# Mutating a minibinder against a CoA-binding domain protein

The target was a CoA-binding domain-containing protein from Synergistales, and the sequence used may represent just one domain.

Target sequence: MEWERIIKEYVCSPCKVAVLGATVETGKPVSGVLSYLKSREFVIYPVNPKYIGLKIFDLDFYSSIKGIPEAIDILLVFIGPKNQGFLLDELKQIAYKPIIWFQPGAQNPQLEEKLKELGYDVVSGECIMAVHSTNCR

The binder was a helical protein of 70 residues, which began as: GVEELRDFLREKGFSQETIDLMVDYFEQPVMAGLTVELFIIIVEMLPETQDEEEIYEYFKQKKEEAERLQ

The target site combined helical residues, including P29, Y36, M129, A130 and S133, with loop residues such as F78, P104, G105, G125, E126 and C127. Initially, binder helix 3 laid L38, I41, I42, M45 and L46 across this largely nonpolar surface, while L34 reached in from the preceding loop and Y58 and K62 from helix 4. All structures and effects on binding described here were computed from a model's assessment of the interface, and none was measured. Each variant was built on the baseline, the best design up to that point, and compared with it.

1. A32E with E48S outperformed the starting design in silico and became the baseline. Binder loop residue 32 had brushed target S133 and T134, and as glutamate it brushed only T134. Position 48, in helix 3, had no lasting contact either way, so the contacts did not explain the gain.

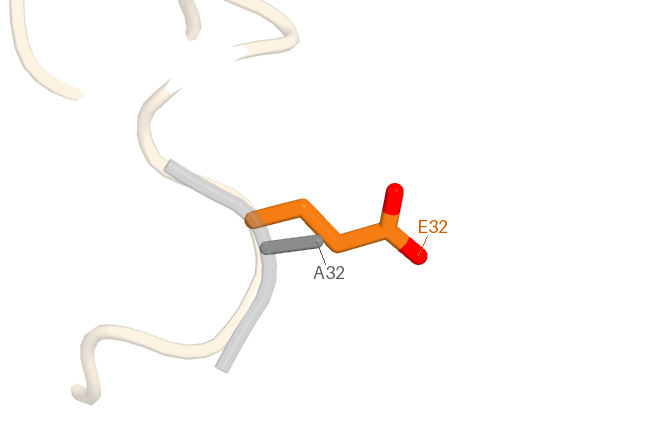
A32E is shown with the old side chain gray and the new one orange; target residues, blue in close-ups, are too distant to appear here. Dashes in these pictures mark polar contacts in a single prediction; the text goes by what most predictions agree on, which may be fewer bonds.

2. L34K, E44K and E65D were predicted to be very damaging and were discarded. Binder L34 had rested against target A130, E44 had grazed target P29, and E65 had sat near the like-charged target E126. Afterward, the binder could not be placed reliably. A charged lysine may suit the nonpolar A130 poorly, although any of the mutations could have contributed.

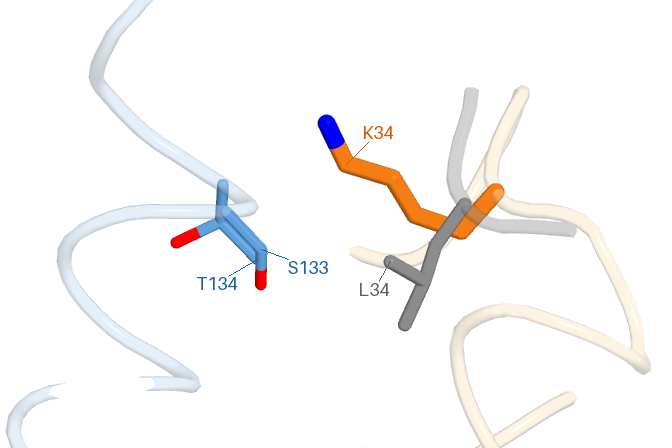
L34K is shown near target S133 and T134, with the old binder laid onto the new pose.

3. With Y25F and M45Q, the modelled interface deteriorated sharply, and the baseline stood. Binder Y25, in helix 2, had no regular target partner, whereas M45 had nestled among target P29, F78 and P104. No dependable pose remained. Glutamine is close to methionine in size, but its amide needs hydrogen bonds that those rings probably could not supply.

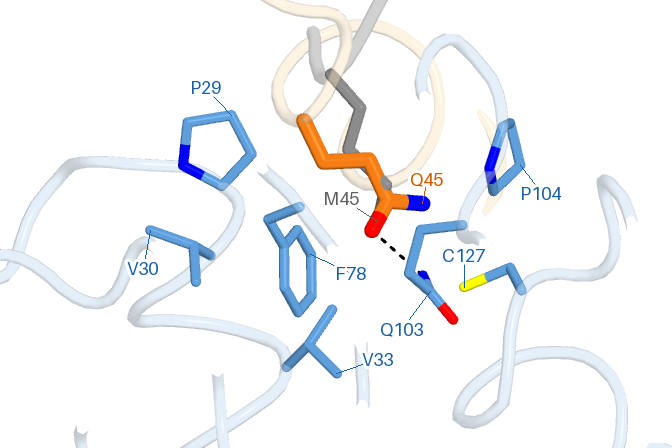
M45Q is shown among target residues including P29, F78, P104 and C127.

4. L38Q was predicted to be advantageous and was carried forward. This helix 3 leucine had lain against target Y36 and M129. Glutamine gave up Y36, kept M129 and added a hydrogen bond to target S133. A polar side chain probably suited this spot because its amide found a partner while its methylene groups could still pack.

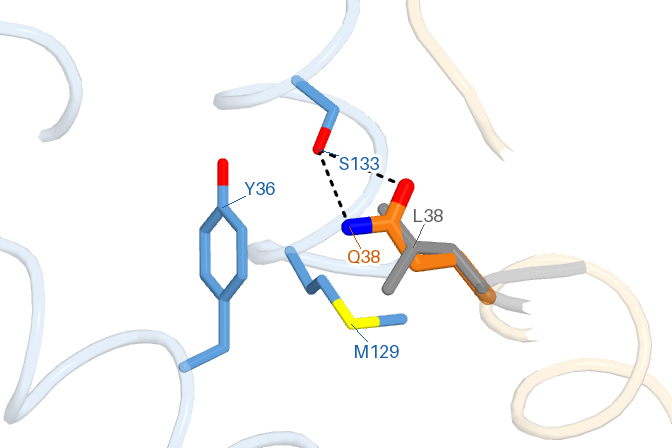
L38Q is shown with target Y36, M129 and S133.

5. L34M with K62Y underperformed badly in silico and was dropped. In the baseline, binder L34 met target A130, and K62 formed a salt bridge with target E126. The variant had no trustworthy pose. Tyrosine cannot replace lysine's positive charge, which suggested one cause, but the more flexible methionine at 34 offered another.

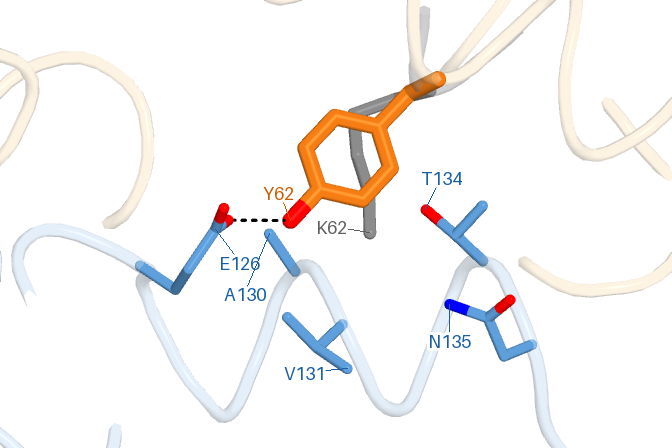
K62Y is shown with target residues including E126, A130 and T134, with the old binder superposed on the new pose.

6. L34I and E65P were predicted to be severely damaging, and neither was kept. The pose that had set binder L34 beside target A130 and E65 near target E126 became uncertain. Proline removed a like charge but may have disrupted helix 4, since it lacks a backbone hydrogen-bond donor. Isoleucine, which branches closer to the backbone than leucine, may also have fitted poorly.

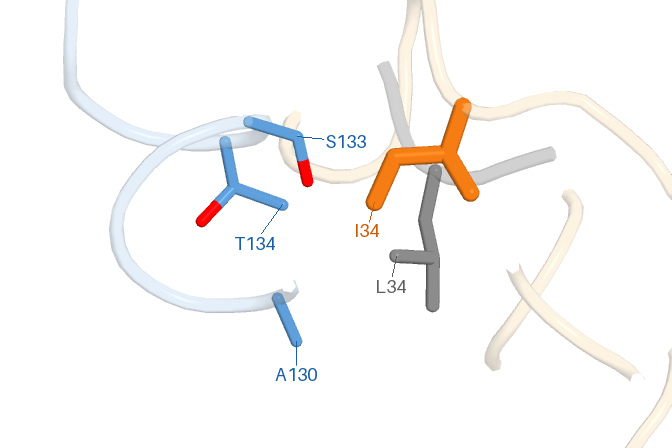
L34I is shown beside target A130, S133 and T134.

7. After L34G and E65A, the modelled interface deteriorated greatly, leaving the baseline unchanged. Glycine left the binder loop no side chain to offer target A130, and no clear placement emerged. Alanine suits helices and should have eased repulsion from target E126, so suspicion fell mainly on the lost leucine, though it was not tested alone.

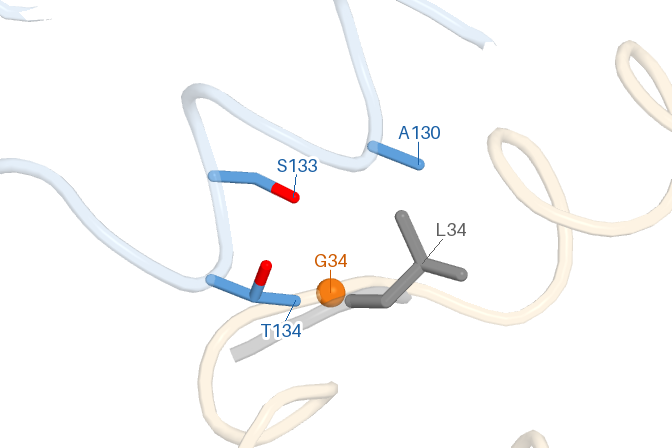
L34G is shown beside target A130, S133 and T134.

8. L9A underperformed by a wide margin in silico and was set aside. Binder L9, in helix 1, had made no sustained target contact, yet the variant could not be positioned with certainty. Shortening it might have altered the binder's internal packing in this particular sequence, but the contacts offered no explanation.

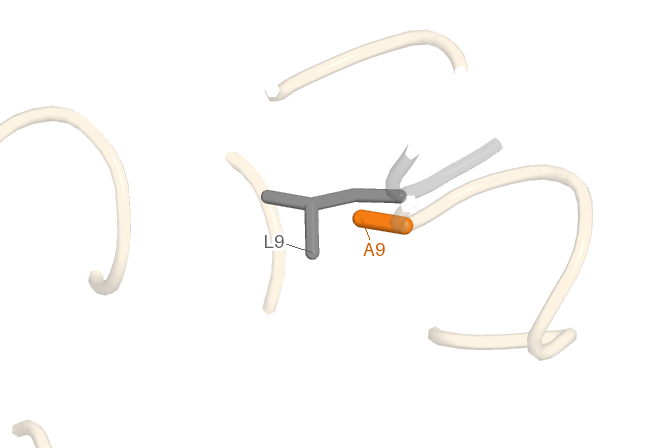
L9A is shown, with no target residue near enough to draw.

9. D7E, G33F and Q61E were predicted to be highly damaging and were not retained. Binder D7 in helix 1 and Q61 in helix 4 had no stable target partners, while G33 had skimmed target S133. The new pose was unreliable. Phenylalanine may have crowded the loop or restricted a backbone shape that glycine allowed.

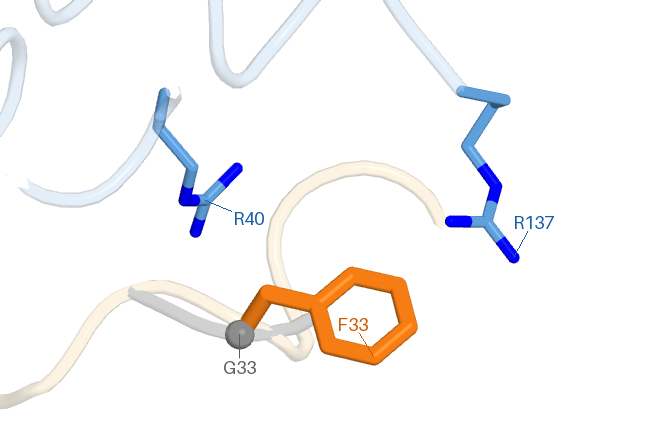
G33F is shown with target R40 and R137, with the old binder overlaid on the new pose.

10. With F26L, E27Q and S48E, the modelled interface improved, and all three entered the baseline. Binder positions 26 and 27, in helix 2, still lacked lasting target contacts, while the restored E48 lightly touched target P29. Elsewhere, binder T49 gained a hydrogen bond to the backbone of target G105, and M45 lost a contact with target C127. Helix 3 may have settled differently, but no single mutation could be credited.

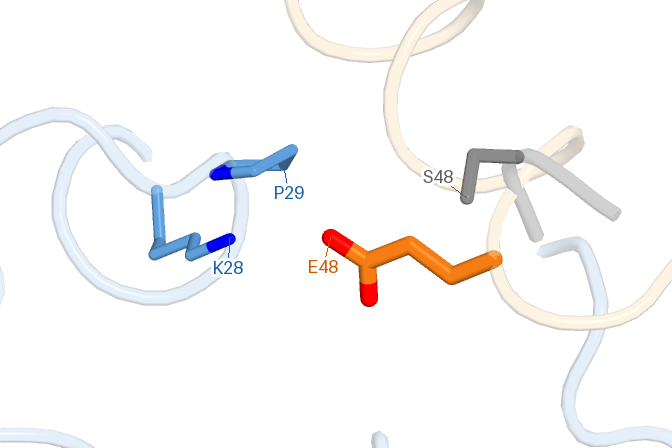
S48E is shown near target K28 and P29, with the old binder laid onto the new pose.

11. Q38F with E44Y underperformed heavily in silico and was discarded. Binder Q38 had touched target M129 and hydrogen-bonded to S133, while E44 had only grazed target P29. The variant had no credible pose. Phenylalanine cannot make that hydrogen bond, and the added rings may have crowded helix 3 against the target.

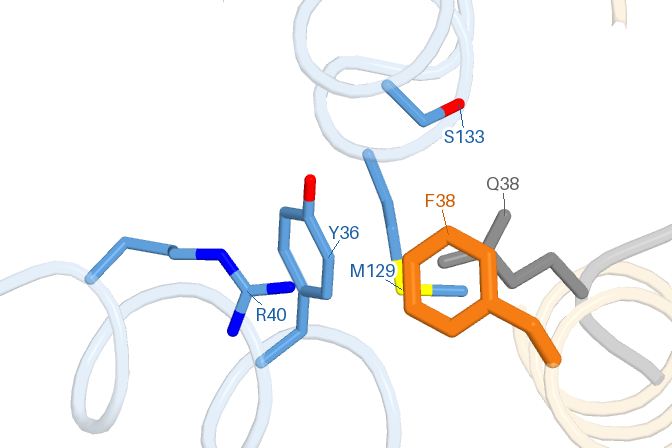
Q38F is shown with target Y36, R40, M129 and S133.

12. L9A, tried on the current baseline, was predicted to be tolerated, making about no difference, and was not adopted. Binder position 9 again had no steady partner, although E44 now settled against target P29 and T49 against target G105. The contrast with variant 8 suggested that the effect of L9A depended on the mutations from variant 10.

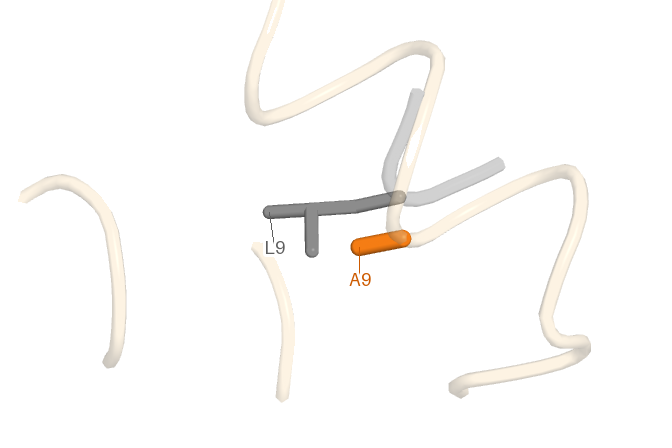
L9A is shown, with the target too distant to appear.

13. L34I and L46E were predicted to be strongly damaging, so the baseline stayed. Binder L34 had contacted target A130, and L46 had leaned on target P104, but the variant yielded no reliable arrangement. Burying glutamate against a proline ring would probably be costly. L34I was also present in variant 6, however, and could have contributed both times.

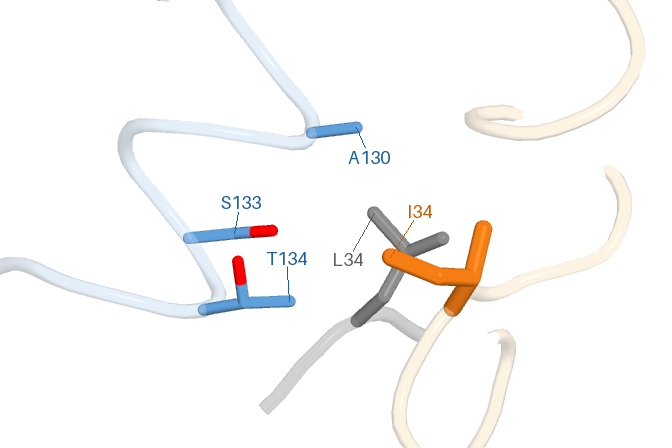
L34I is shown with target A130, S133 and T134.

14. E44I with Y58I made the modelled interface deteriorate markedly, and both were dropped. Binder E44 had only brushed target P29, but Y58 had lain against target P104 and G125 and hydrogen-bonded to the G125 backbone. The new placement was uncertain. Isoleucine has neither tyrosine's ring nor its hydroxyl, making Y58I the likelier cause.

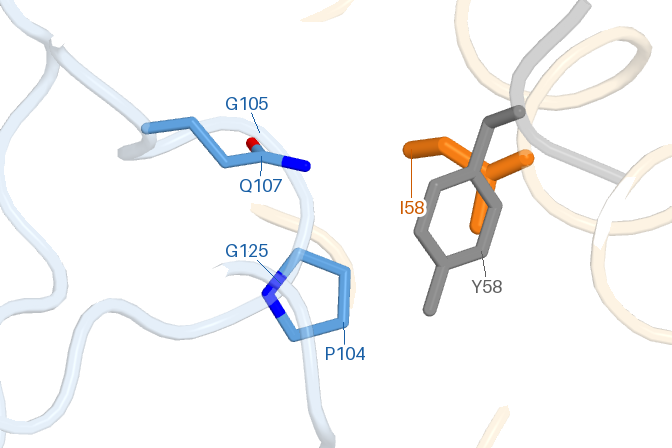
Y58I is shown with target P104, G105, Q107 and G125.

15. G33N, I42Y and M45V underperformed severely in silico and were left behind. Binder G33 had skimmed target S133, I42 had met target P104 and C127, and M45 had reached target P29, F78 and P104. No convincing pose remained. Tyrosine may have been too bulky and valine too short, and the loop change could also have mattered.

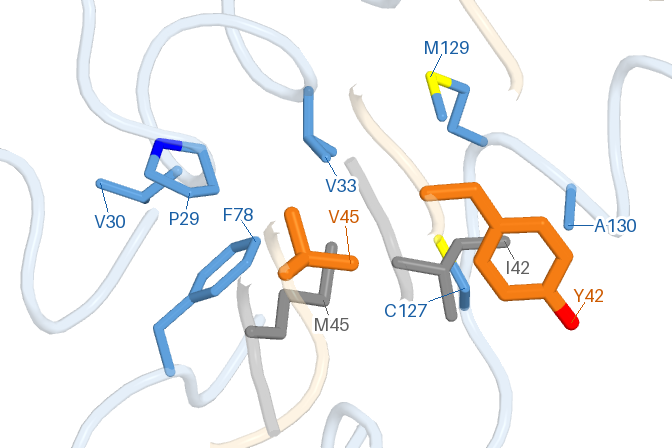
M45V and I42Y are shown among target residues including P29, F78, C127 and M129.

16. I41L and M45D were predicted to be very damaging and were rejected. Binder I41 had spanned target P29 and M129, near the nonpolar patch occupied by M45. The variant could not be placed dependably. Leucine was a fairly conservative replacement, so the short, charged aspartate seemed the more probable cause.

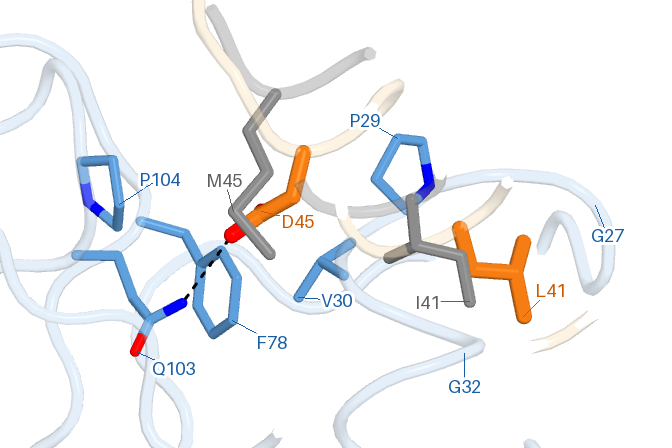
M45D and I41L are shown among target residues including P29, F78, Q103 and P104.

17. L9A with P47L far outperformed the baseline in silico and replaced it. Neither binder position had a lasting target contact in the baseline or the variant, but M45 gained contact with target Q103, and E48 settled more fully against target P29. Because L9A alone was neutral on this baseline, the gain pointed to P47L, at least alongside A9. Replacing proline may have let helix 3 adopt a more favorable shape.

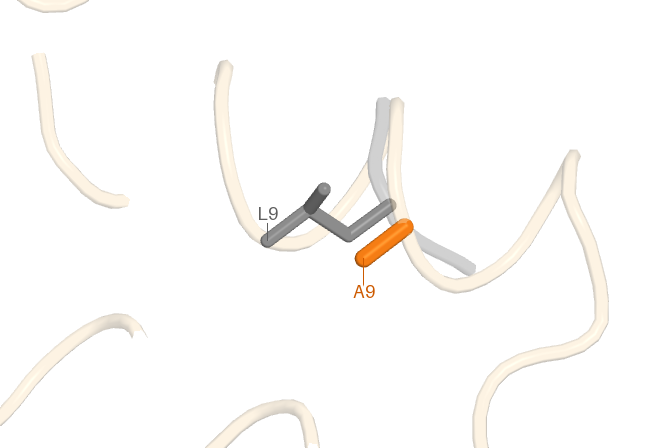
L9A is shown, with no target residue within drawing range.

Variant 17 was the best design overall and was predicted to be far better than the start. It carried L9A, F26L, E27Q, A32E, L38Q and P47L, with position 48 back at its original glutamate.

Final sequence: GVEELRDFAREKGFSQETIDLMVDYLQQPVMEGLTVEQFIIIVEMLLETQDEEEIYEYFKQKKEEAERLQ

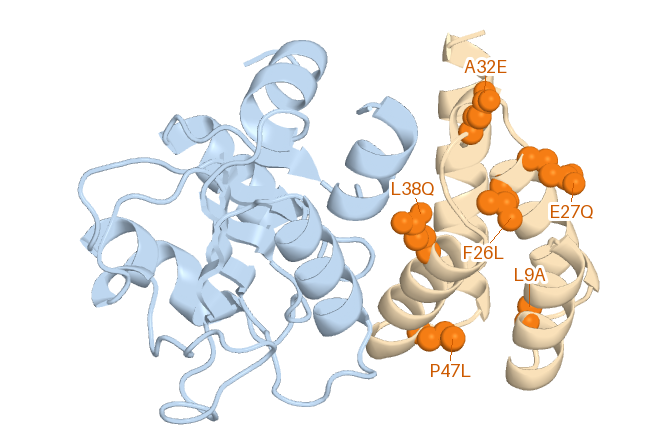
The final complex is shown with the target pale blue, the binder pale orange and the side chains that differ from the start as orange spheres.

Against this target, the predictions favored a mostly nonpolar face on binder helix 3: I41 against target P29 and M129, I42 and L46 around target P104, and a long, flexible methionine at 45 reaching target P29, F78, Q103 and P104. They also favored keeping binder L34 beside target A130. Polar groups fitted where they had partners: binder Q38 with target S133, T49 and Y58 with the backbones of target G105 and G125, and K62 with target E126. Leucine was preferred to proline at 47 alongside A9, despite making no steady contact.

The predictions argued against polar or shorter residues at binder position 45, charge at 46, aromatic bulk at 33, 38 or 42, and replacing L34, Y58 or K62. Those warnings all came from combined mutations, so each was less certain than the preference for glutamine over leucine at 38, which was tested alone.